# Designing a minibinder against a thioredoxin domain-containing protein

The target was a thioredoxin domain-containing protein.

Target sequence: MSKVIKFYSNSCAPCAAMAPVFKKVVADYSVEVEEVNISEGNGRERAIEYGVRSIPAFVVPDKNSGAHYSLSGMQTESNLRAFLDTALKGI

Starting binder sequence: DVRVSVRAKVPANAADDADPPGASMSVRIPFEPGEDVEAAARNVRDEIRRRFGDRVRATVRAETFPDGRQYLDIELRAPMAILAGFTVTRPR

This is the structural model for those sequences.
């Protein structure tokens, strides 16, 4: 099953605005969802490992190529869907 | 011999009235220690320049970690209408 990782923090207003959009969108995809708070645990280290430089960020690891596709910043529902359609096709 | 290809879908009117440039789309691509990540970086920079010109700001970095892991990081900043359809092609 493909995986989508959301990187966020509790003090990030754009992250809060995107949370309901992300939840609505991923319900239409057959994906495992992981949410990583960059201010807790190893979240910062995981963000660095995935090359995440700003939040909110949405990462799709591609098992075939080993590439990590990521989208960062505040996005419309349509743009988030376009990103997932593109990134998940690499599977 | 890693092939990297970058594609994006550009609607006819998107670049003229594009969204603010704050959004970015990236890909991080692992390279084996013996692979030439710098040559791949040059190829990707040339392809982005050829396909998109000034419509896309691109940062392409070859990163090497102390344990020998290598990555090619491709960050594109542009309106999302341009970045939709961004793909990577790599041999298996």
């Amino acid at each position: 099953m493909s995986k989508v990782i959301k990187f966020y923090s509790n003090s990030c207003a754009p992250c809060a605005a995107m949370a309901p959009v992300f939840k609505k969108v991923v319900a239409d995809y057959s994906v495992e969802v992981e949410e990583v708070n960059i201010s807790e645990g190893n979240g910062r280290e995981r963000a660095i490992e995935y090359g995440v430089r700003s939040i909110p960020a949405f990462v799709v690891p591609d098992k075939n190529s080993g590439a990590h596709y990521s989208l960062s910043g505040m996005q419309t529902e349509s743009n988030l869907r376009a990103f997932l359609d593109t990134a998940l096709k690499g599977i | 011999d890693v092939r990297v290809s970058v594609r994006a879908k550009v609607p006819a009117n998107a670049a003229d009235d594009a969204d603010p440039p704050g959004a970015s789309m990236s890909v991080r691509i692992p390279f084996e220690p013996g692979e030439d990540v710098e040559a791949a970086a040059r190829n990707v920079r040339d392809e982005i320049r050829r396909r998109f010109g000034d419509r896309v700001r691109a940062t392409v970095r070859a990163e090497t970690f102390p344990d020998g892991r290598q990555y090619l990081d491709i960050e594109l900043r542009a309106p999302m209408a341009i970045l939709a359809g961004f793909t990577v092609t790599r041999p298996r």

All structures were computer models, and every effect on binding was predicted from them rather than measured.

## The pairing strand and outlying positions

The first variant changed binder valine 27 to asparagine and was inferior to the starting template by the score. Either residue, on the binder's second strand, rested against target Tyr69, but binder Gly85 lost its backbone hydrogen bond to target Thr86. Valine, which branches close to the backbone, may have suited this strand better.

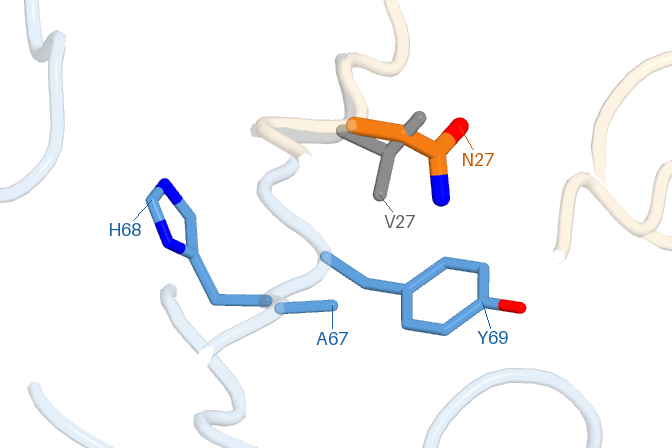
Binder valine 27 (gray) to asparagine (orange), with target Ala67, His68 and Tyr69 in blue. Here and below, any dashes link polar atoms that lie close in one sampled model; only those that persist from model to model count as bonds in the text.

Mutating binder valine 27 to tryptophan was also expected to hurt. Contact with target Tyr69 persisted, while the hydrogen bond to target Thr86 passed from binder Gly85 to Ala84. The larger ring found no additional partner, and valine stayed.

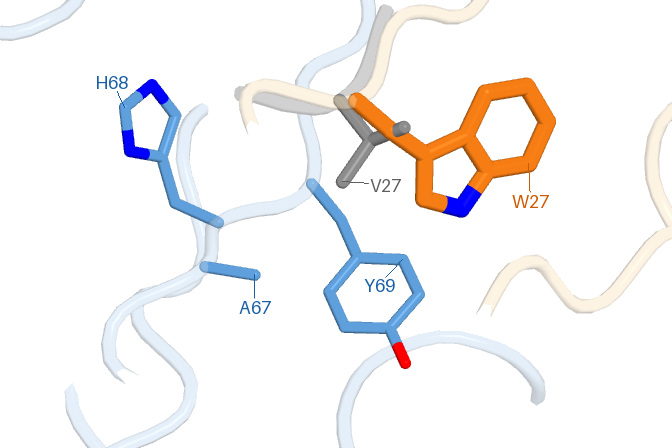
Binder valine 27 to tryptophan, beside target Ala67, His68 and Tyr69.

Changing binder arginine 90 to tyrosine made little predicted difference. Neither residue engaged the target steadily from this loop, and the template was retained.

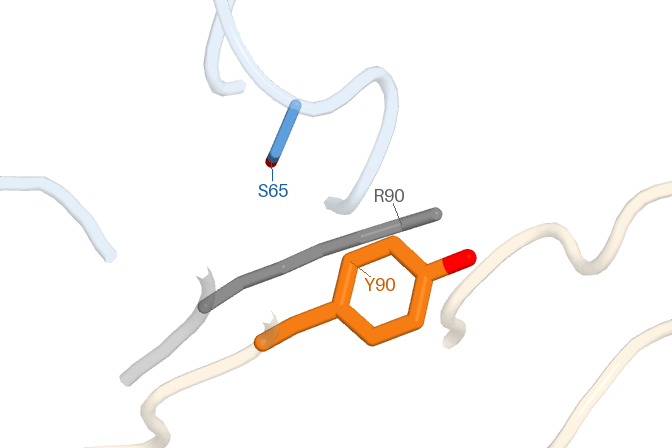
Binder arginine 90 to tyrosine, with target Ser65.

The mutation of binder serine 26 to asparagine was neutral by the score and was not adopted. This second-strand position kept its backbone pairing with target Ser70 and added another hydrogen bond to it, without evident benefit. Binder Ala84 again replaced Gly85 as the partner of target Thr86.

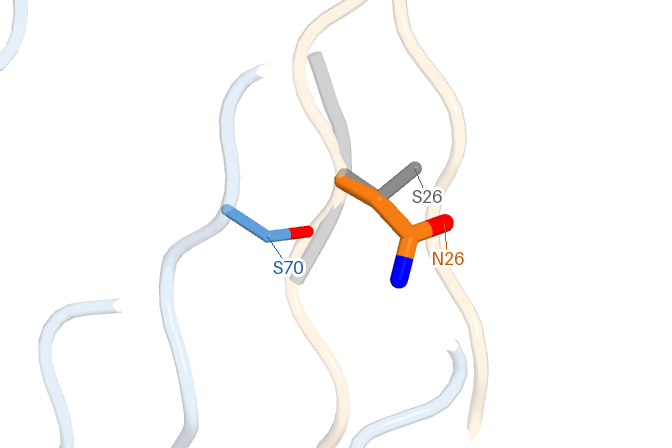
Binder serine 26 to asparagine, opposite target Ser70.

A variant combining binder proline 30 to asparagine with glutamate 63 to threonine was expected to reduce affinity. In the template, binder Pro30 lay against target Gly66 and Ala67, and binder Glu63, on the third strand, grazed target Arg53. The variant could not be placed reliably on the target, so it was dropped without either mutation being singled out.

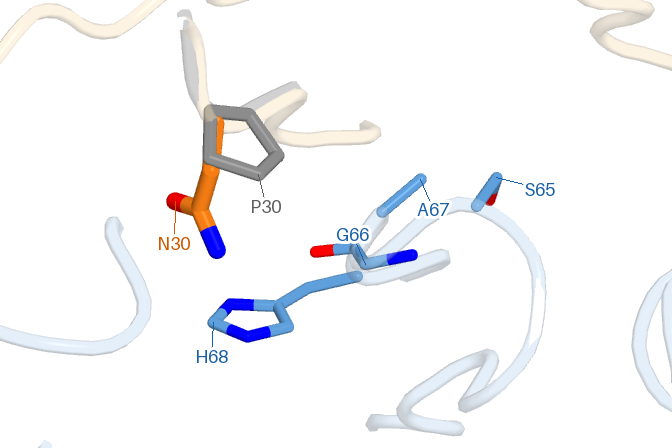
Binder proline 30 to asparagine, overlaid on the template's pose near target Ser65, Gly66, Ala67 and His68.

## The helix-facing loop and the strand edges

Changing binder methionine 80 to glutamine left predicted affinity about level, and the template stood. This loop residue had touched Asn79 and Phe83 on a target helix, whereas glutamine reached only Asn79. The bond to target Thr86 also moved from binder Gly85 to Ala84. Methionine's contact with the aromatic ring appeared dispensable here.

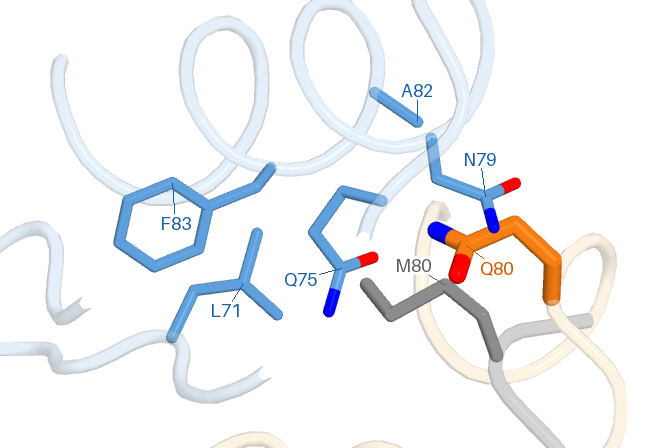
Binder methionine 80 to glutamine, with target Leu71, Gln75, Asn79, Ala82 and Phe83.

Mutating binder serine 24 to valine was expected to enhance affinity, and this variant became the template. The serine's additional hydrogen bond to target Ser72 disappeared, but their backbone pairing remained, and binder Arg28 gained contact with target Gly51. Valine favors an extended backbone, so it may have steadied the second strand enough to outweigh the lost bond.

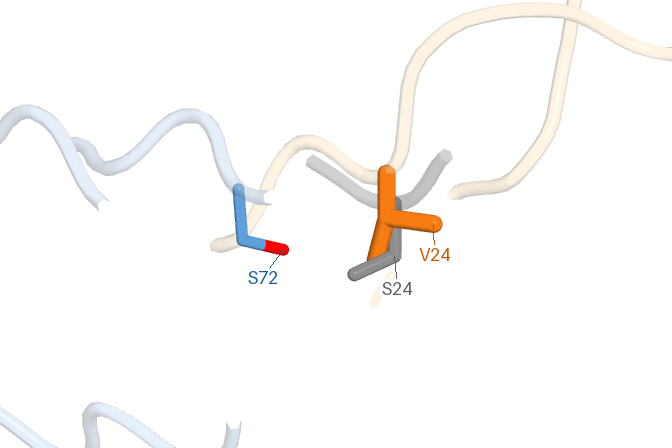
Binder serine 24 to valine, opposite target Ser72.

The next variant, binder valine 88 to arginine, proved inferior by the score and was set aside. On the fifth strand, valine had made a backbone hydrogen bond to target Tyr69; arginine lost it and only brushed target Ser65. A side-chain substitution could thus apparently cost a bond made by the backbone.

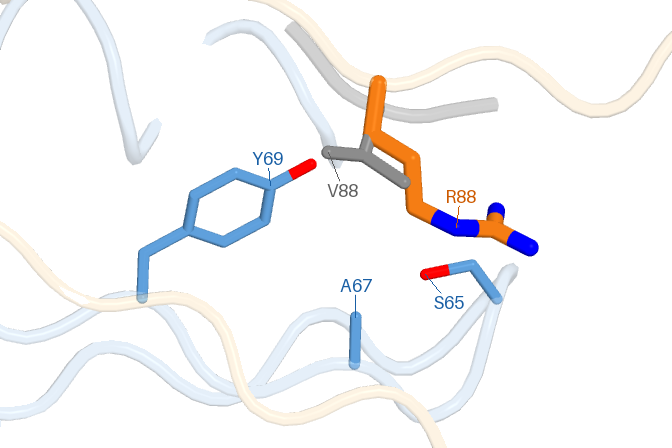
Binder valine 88 to arginine, near target Ser65, Ala67 and Tyr69.

Changing binder proline 20 to leucine was expected neither to help nor to hurt. The loop proline had no stable partner, and leucine made only glancing contact with target Asn79, probably burying little of its nonpolar surface. Proline was kept.

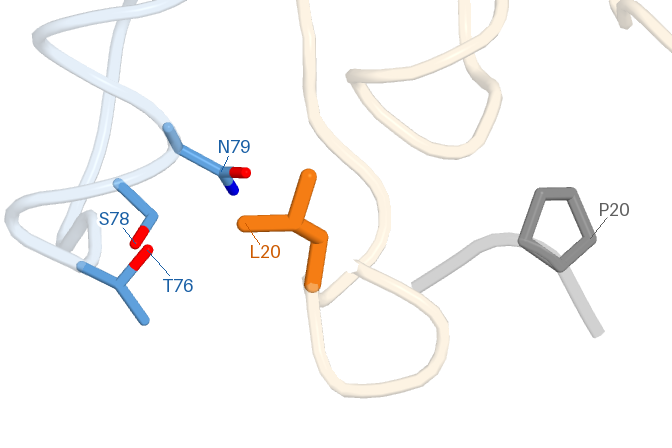
Binder proline 20 to leucine, with the template overlaid on the new pose near target Thr76, Ser78 and Asn79.

Together, binder alanine 81 to proline and leucine 83 to arginine scored about the same as the template and were not retained. Neither new loop residue held a target contact, although leucine had grazed target Thr86. The binder shifted, taking its Met80 away from target Asn79, Ala82 and Phe83. Meanwhile, binder Lys9, Met25 and Pro30 gained contacts with target Ala82, Tyr69 and Ala67, respectively, perhaps offsetting that loss.

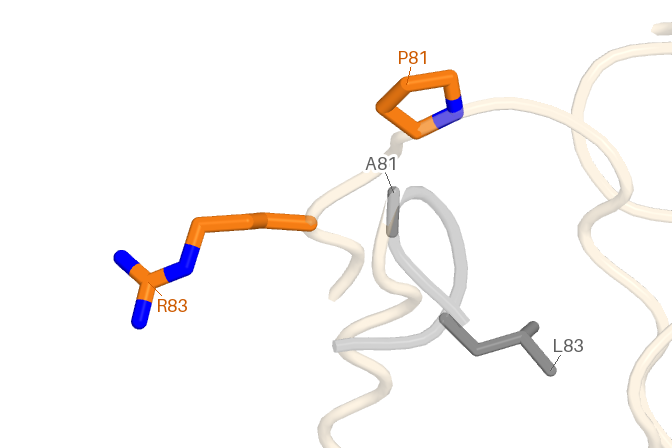
Binder alanine 81 to proline and leucine 83 to arginine, with the template overlaid on the new pose.

## The second and fifth strands

Pairing binder isoleucine 29 to methionine with threonine 87 to arginine gave a variant superior by the score, and both mutations entered the template. Binder Met29 settled against target Ala67, which isoleucine had scarcely reached. Binder Arg87 hydrogen-bonded to the backbone of target Thr86, whereas threonine had only skimmed target Tyr69. Greater reach plausibly served both positions, but their contributions could not be separated.

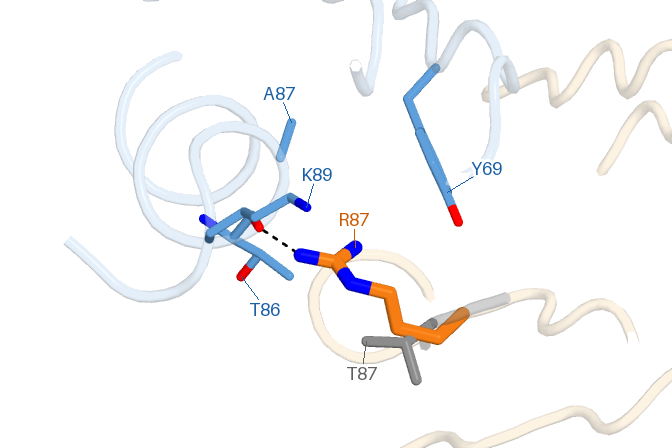
Binder threonine 87 to arginine, with target Tyr69, Thr86, Ala87 and Lys89.

Mutating binder valine 27 to leucine was expected to reduce affinity, so the template stood. Leucine still met target Tyr69, and binder Arg87 gained contact with target Ile91, but binder Val88 lost its backbone bond to that tyrosine. Polar, aromatic and aliphatic replacements had now all fared worse, suggesting that valine's compact, beta-branched shape mattered more than hydrophobicity alone.

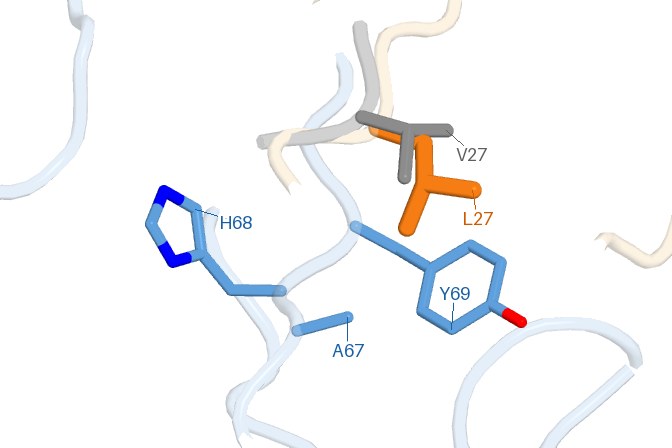
Binder valine 27 to leucine, beside target Ala67, His68 and Tyr69.

Changing binder arginine 28 to glutamate along with arginine 87 to lysine was expected to hurt greatly. Binder Arg28 had hydrogen-bonded to the backbones of target Ile48 and Glu49 and lain against target Gly51. Glutamate, whose charged side chain cannot donate such bonds, engaged only target His68, the position's backbone partner. Binder Lys87 lost the bond to target Thr86 and merely brushed target Asp62, Tyr69 and Gly90, while binder Phe65 left target Ile48. Either mutation could have contributed, and neither was kept.

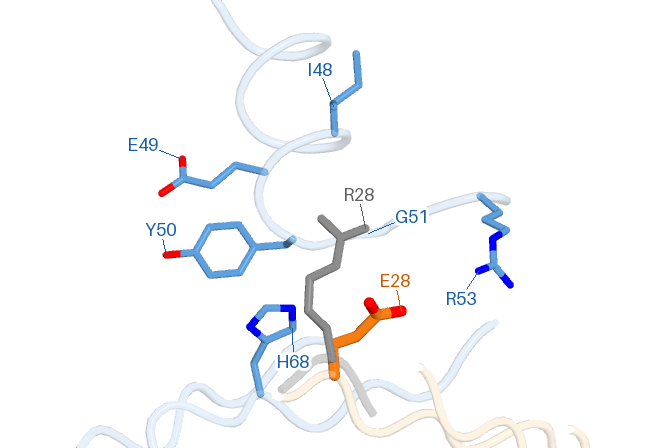
Binder arginine 28 to glutamate, with target Ile48, Glu49, Tyr50, Gly51, Arg53 and His68.

The combination of binder proline 30 to threonine and valine 88 to methionine was inferior by the score and was discarded. Threonine, which has the backbone amide hydrogen that proline lacks, paired with target Gly66, and methionine preserved the bond to target Tyr69. Binder Arg69 gained a salt bridge to target Glu49, but binder Arg28 traded packing against target Gly51 for His68, and binder Phe65 lost target Ile48. These mixed changes did not clearly explain the result.

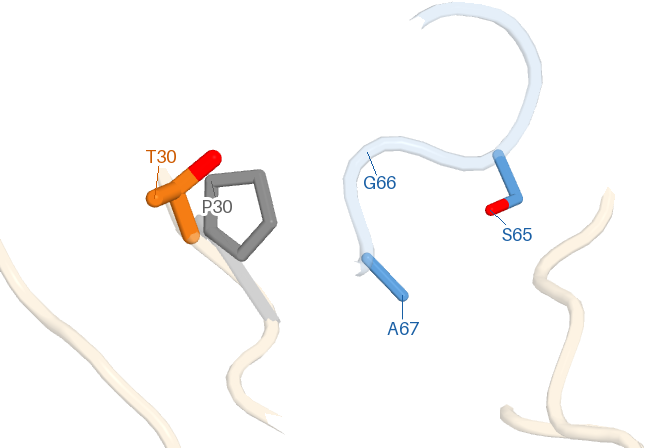
Binder proline 30 to threonine, near target Ser65, Gly66 and Ala67.

A variant carrying binder serine 26 to leucine and arginine 28 to phenylalanine was expected to reduce affinity sharply and was not adopted. Backbone pairing with target Ser70 and His68 survived, and the new ring lay against target Tyr50, Gly51 and His68. However, the hydrogen bonds to target Ile48 and Glu49 vanished again. Their loss in both variants suggested an important role for binder Arg28, although it was never mutated alone.

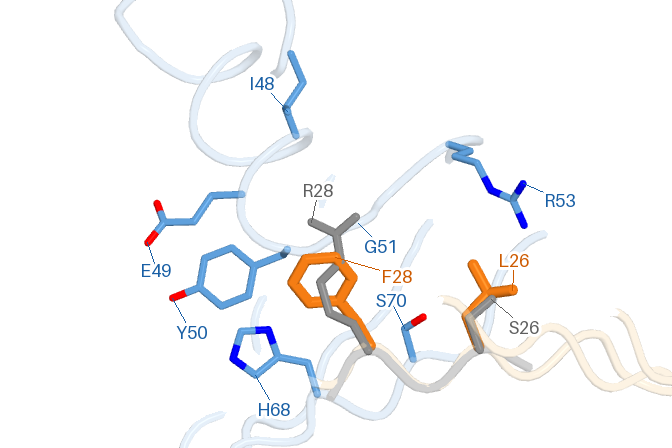
Binder serine 26 to leucine and arginine 28 to phenylalanine, with target Ile48 through Gly51, Arg53, His68 and Ser70.

## The surface around target Phe83 and Thr86

Changing binder methionine 80 to tryptophan had no clear effect on the score, and methionine stayed. Methionine had contacted target Asn79, Ala82 and Phe83; tryptophan hydrogen-bonded to the first, kept the other two and reached target Leu71 and Thr86. Binder Met29 also met target Ser65. Yet binder Val24 lost its backbone pairing with target Ser72, which may have canceled these gains.

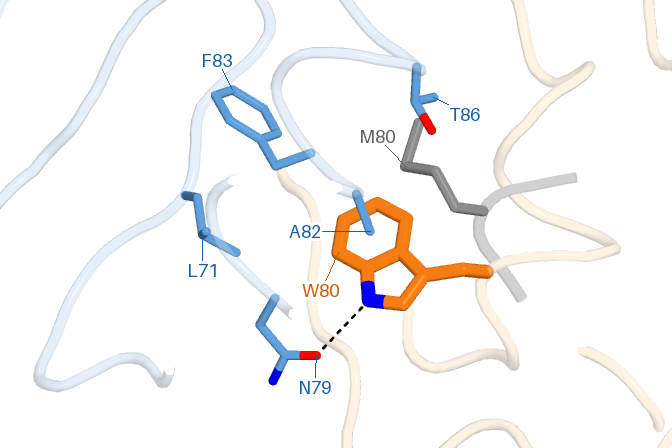
Binder methionine 80 to tryptophan, with the template overlaid on the new pose beside target Leu71, Asn79, Ala82, Phe83 and Thr86.

The mutation of binder phenylalanine 86 to glutamate was far inferior by the score and was rejected. This fifth-strand residue exchanged a faint contact with target Tyr69 for one with target Thr86, and binder Arg87 lost its bond to the Thr86 backbone. Since the ring had hardly touched the target, it may have supported the binder's own structure in a way that a charged group could not.

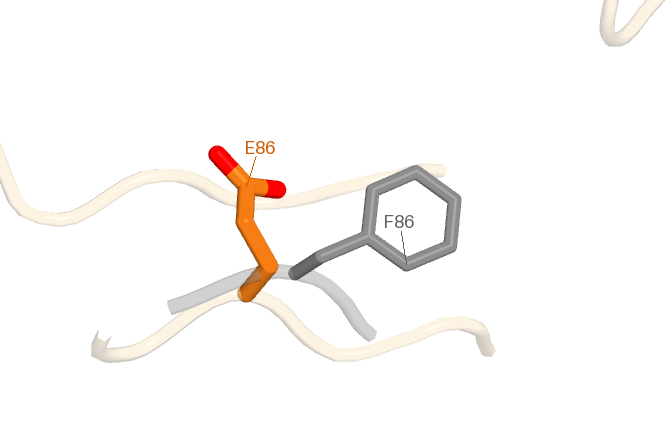
Binder phenylalanine 86 to glutamate, with no target residue near enough to be drawn.

Mutating binder methionine 25 to phenylalanine was expected to help, and the variant became the template. From the second strand, methionine had contacted only target Phe83, whereas phenylalanine reached target Tyr69, Phe83 and Thr86. Binder Arg87 also came to rest against that tyrosine. The broad, rigid ring probably fitted the largely aromatic surface between the target's strand and helix more fully.

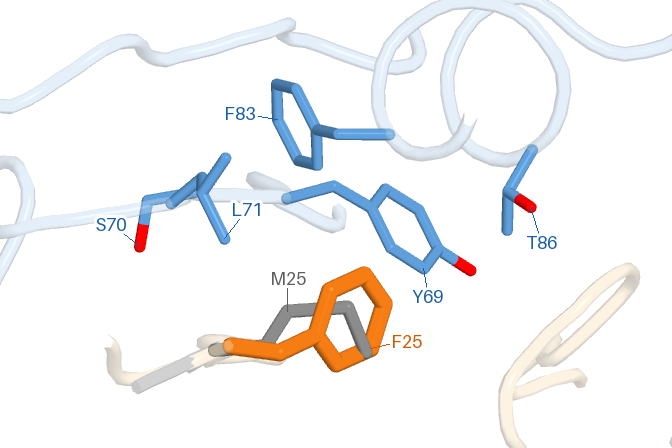
Binder methionine 25 to phenylalanine, with target Tyr69, Ser70, Leu71, Phe83 and Thr86.

On its own, binder leucine 83 to arginine was expected to reduce affinity, and leucine was retained. A light contact with target Thr86 gave way to equally light ones with target Leu71 and Asn79. Binder Phe25 lost target Thr86, binder Met80 lost target Phe83, and the loop's hydrogen bond moved from binder Gly85 to Ala84. Arginine may have disturbed the neighboring packing, a cost possibly masked earlier by the accompanying proline, the shifted pose or the different template.

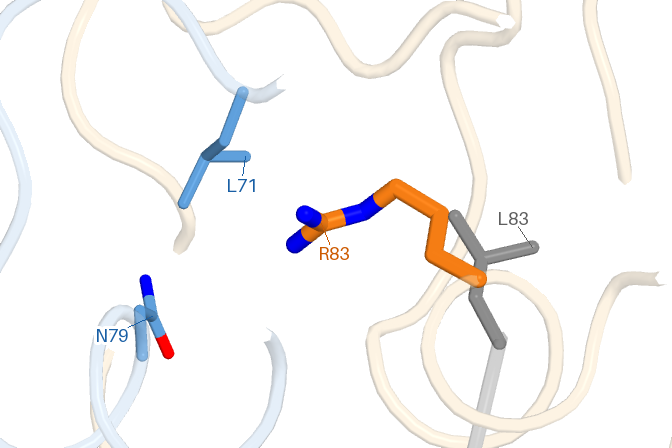
Binder leucine 83 to arginine, near target Leu71 and Asn79.

## The whole interface

The best design carried four binder mutations: serine 24 to valine, methionine 25 to phenylalanine, isoleucine 29 to methionine and threonine 87 to arginine. It was far superior to the starting design by the score, and its interface was predicted with confidence.

Final binder sequence: DVRVSVRAKVPANAADDADPPGAVFSVRMPFEPGEDVEAAARNVRDEIRRRFGDRVRATVRAETFPDGRQYLDIELRAPMAILAGFRVTRPR

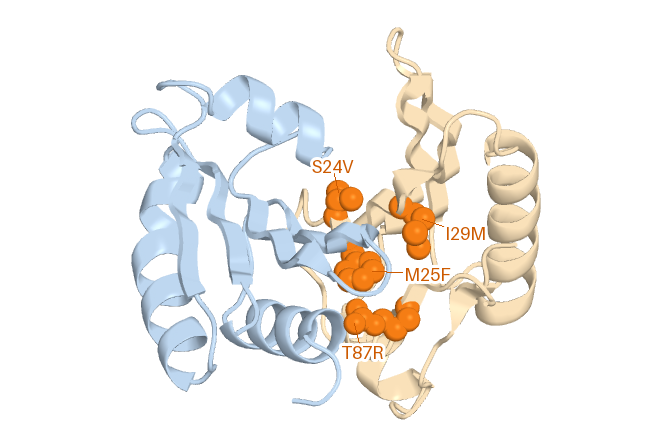
The final complex, with the target in pale blue, the binder in pale orange and the mutated side chains as orange spheres.

The predictions favored a binder strand whose positions 24, 26 and 28 paired with the backbones of target Ser72, Ser70 and His68. Along it, they preferred compact valines at 24 and 27 and an aromatic ring at 25, spanning target Tyr69, Phe83 and Thr86. Paired mutations supported, less directly, arginine at 28 for bonding to the backbones of target Ile48 and Glu49, methionine at 29 against target Ala67, and proline at 30 against target Gly66.

On the binder's fifth strand, the predictions favored keeping Phe86 and Val88 on either side of Arg87. In the final model, that arginine formed a salt bridge with target Asp62, lay against target Tyr69 and bonded to the backbone of target Ala87. Binder position 80 tolerated both glutamine and tryptophan.

The models argued against replacing binder Val27 or Arg28, placing glutamate at binder position 86, or placing arginine at 83 or 88. Extra contacts alone did not reliably raise predicted affinity, and the favored variants all left the strand pairing intact.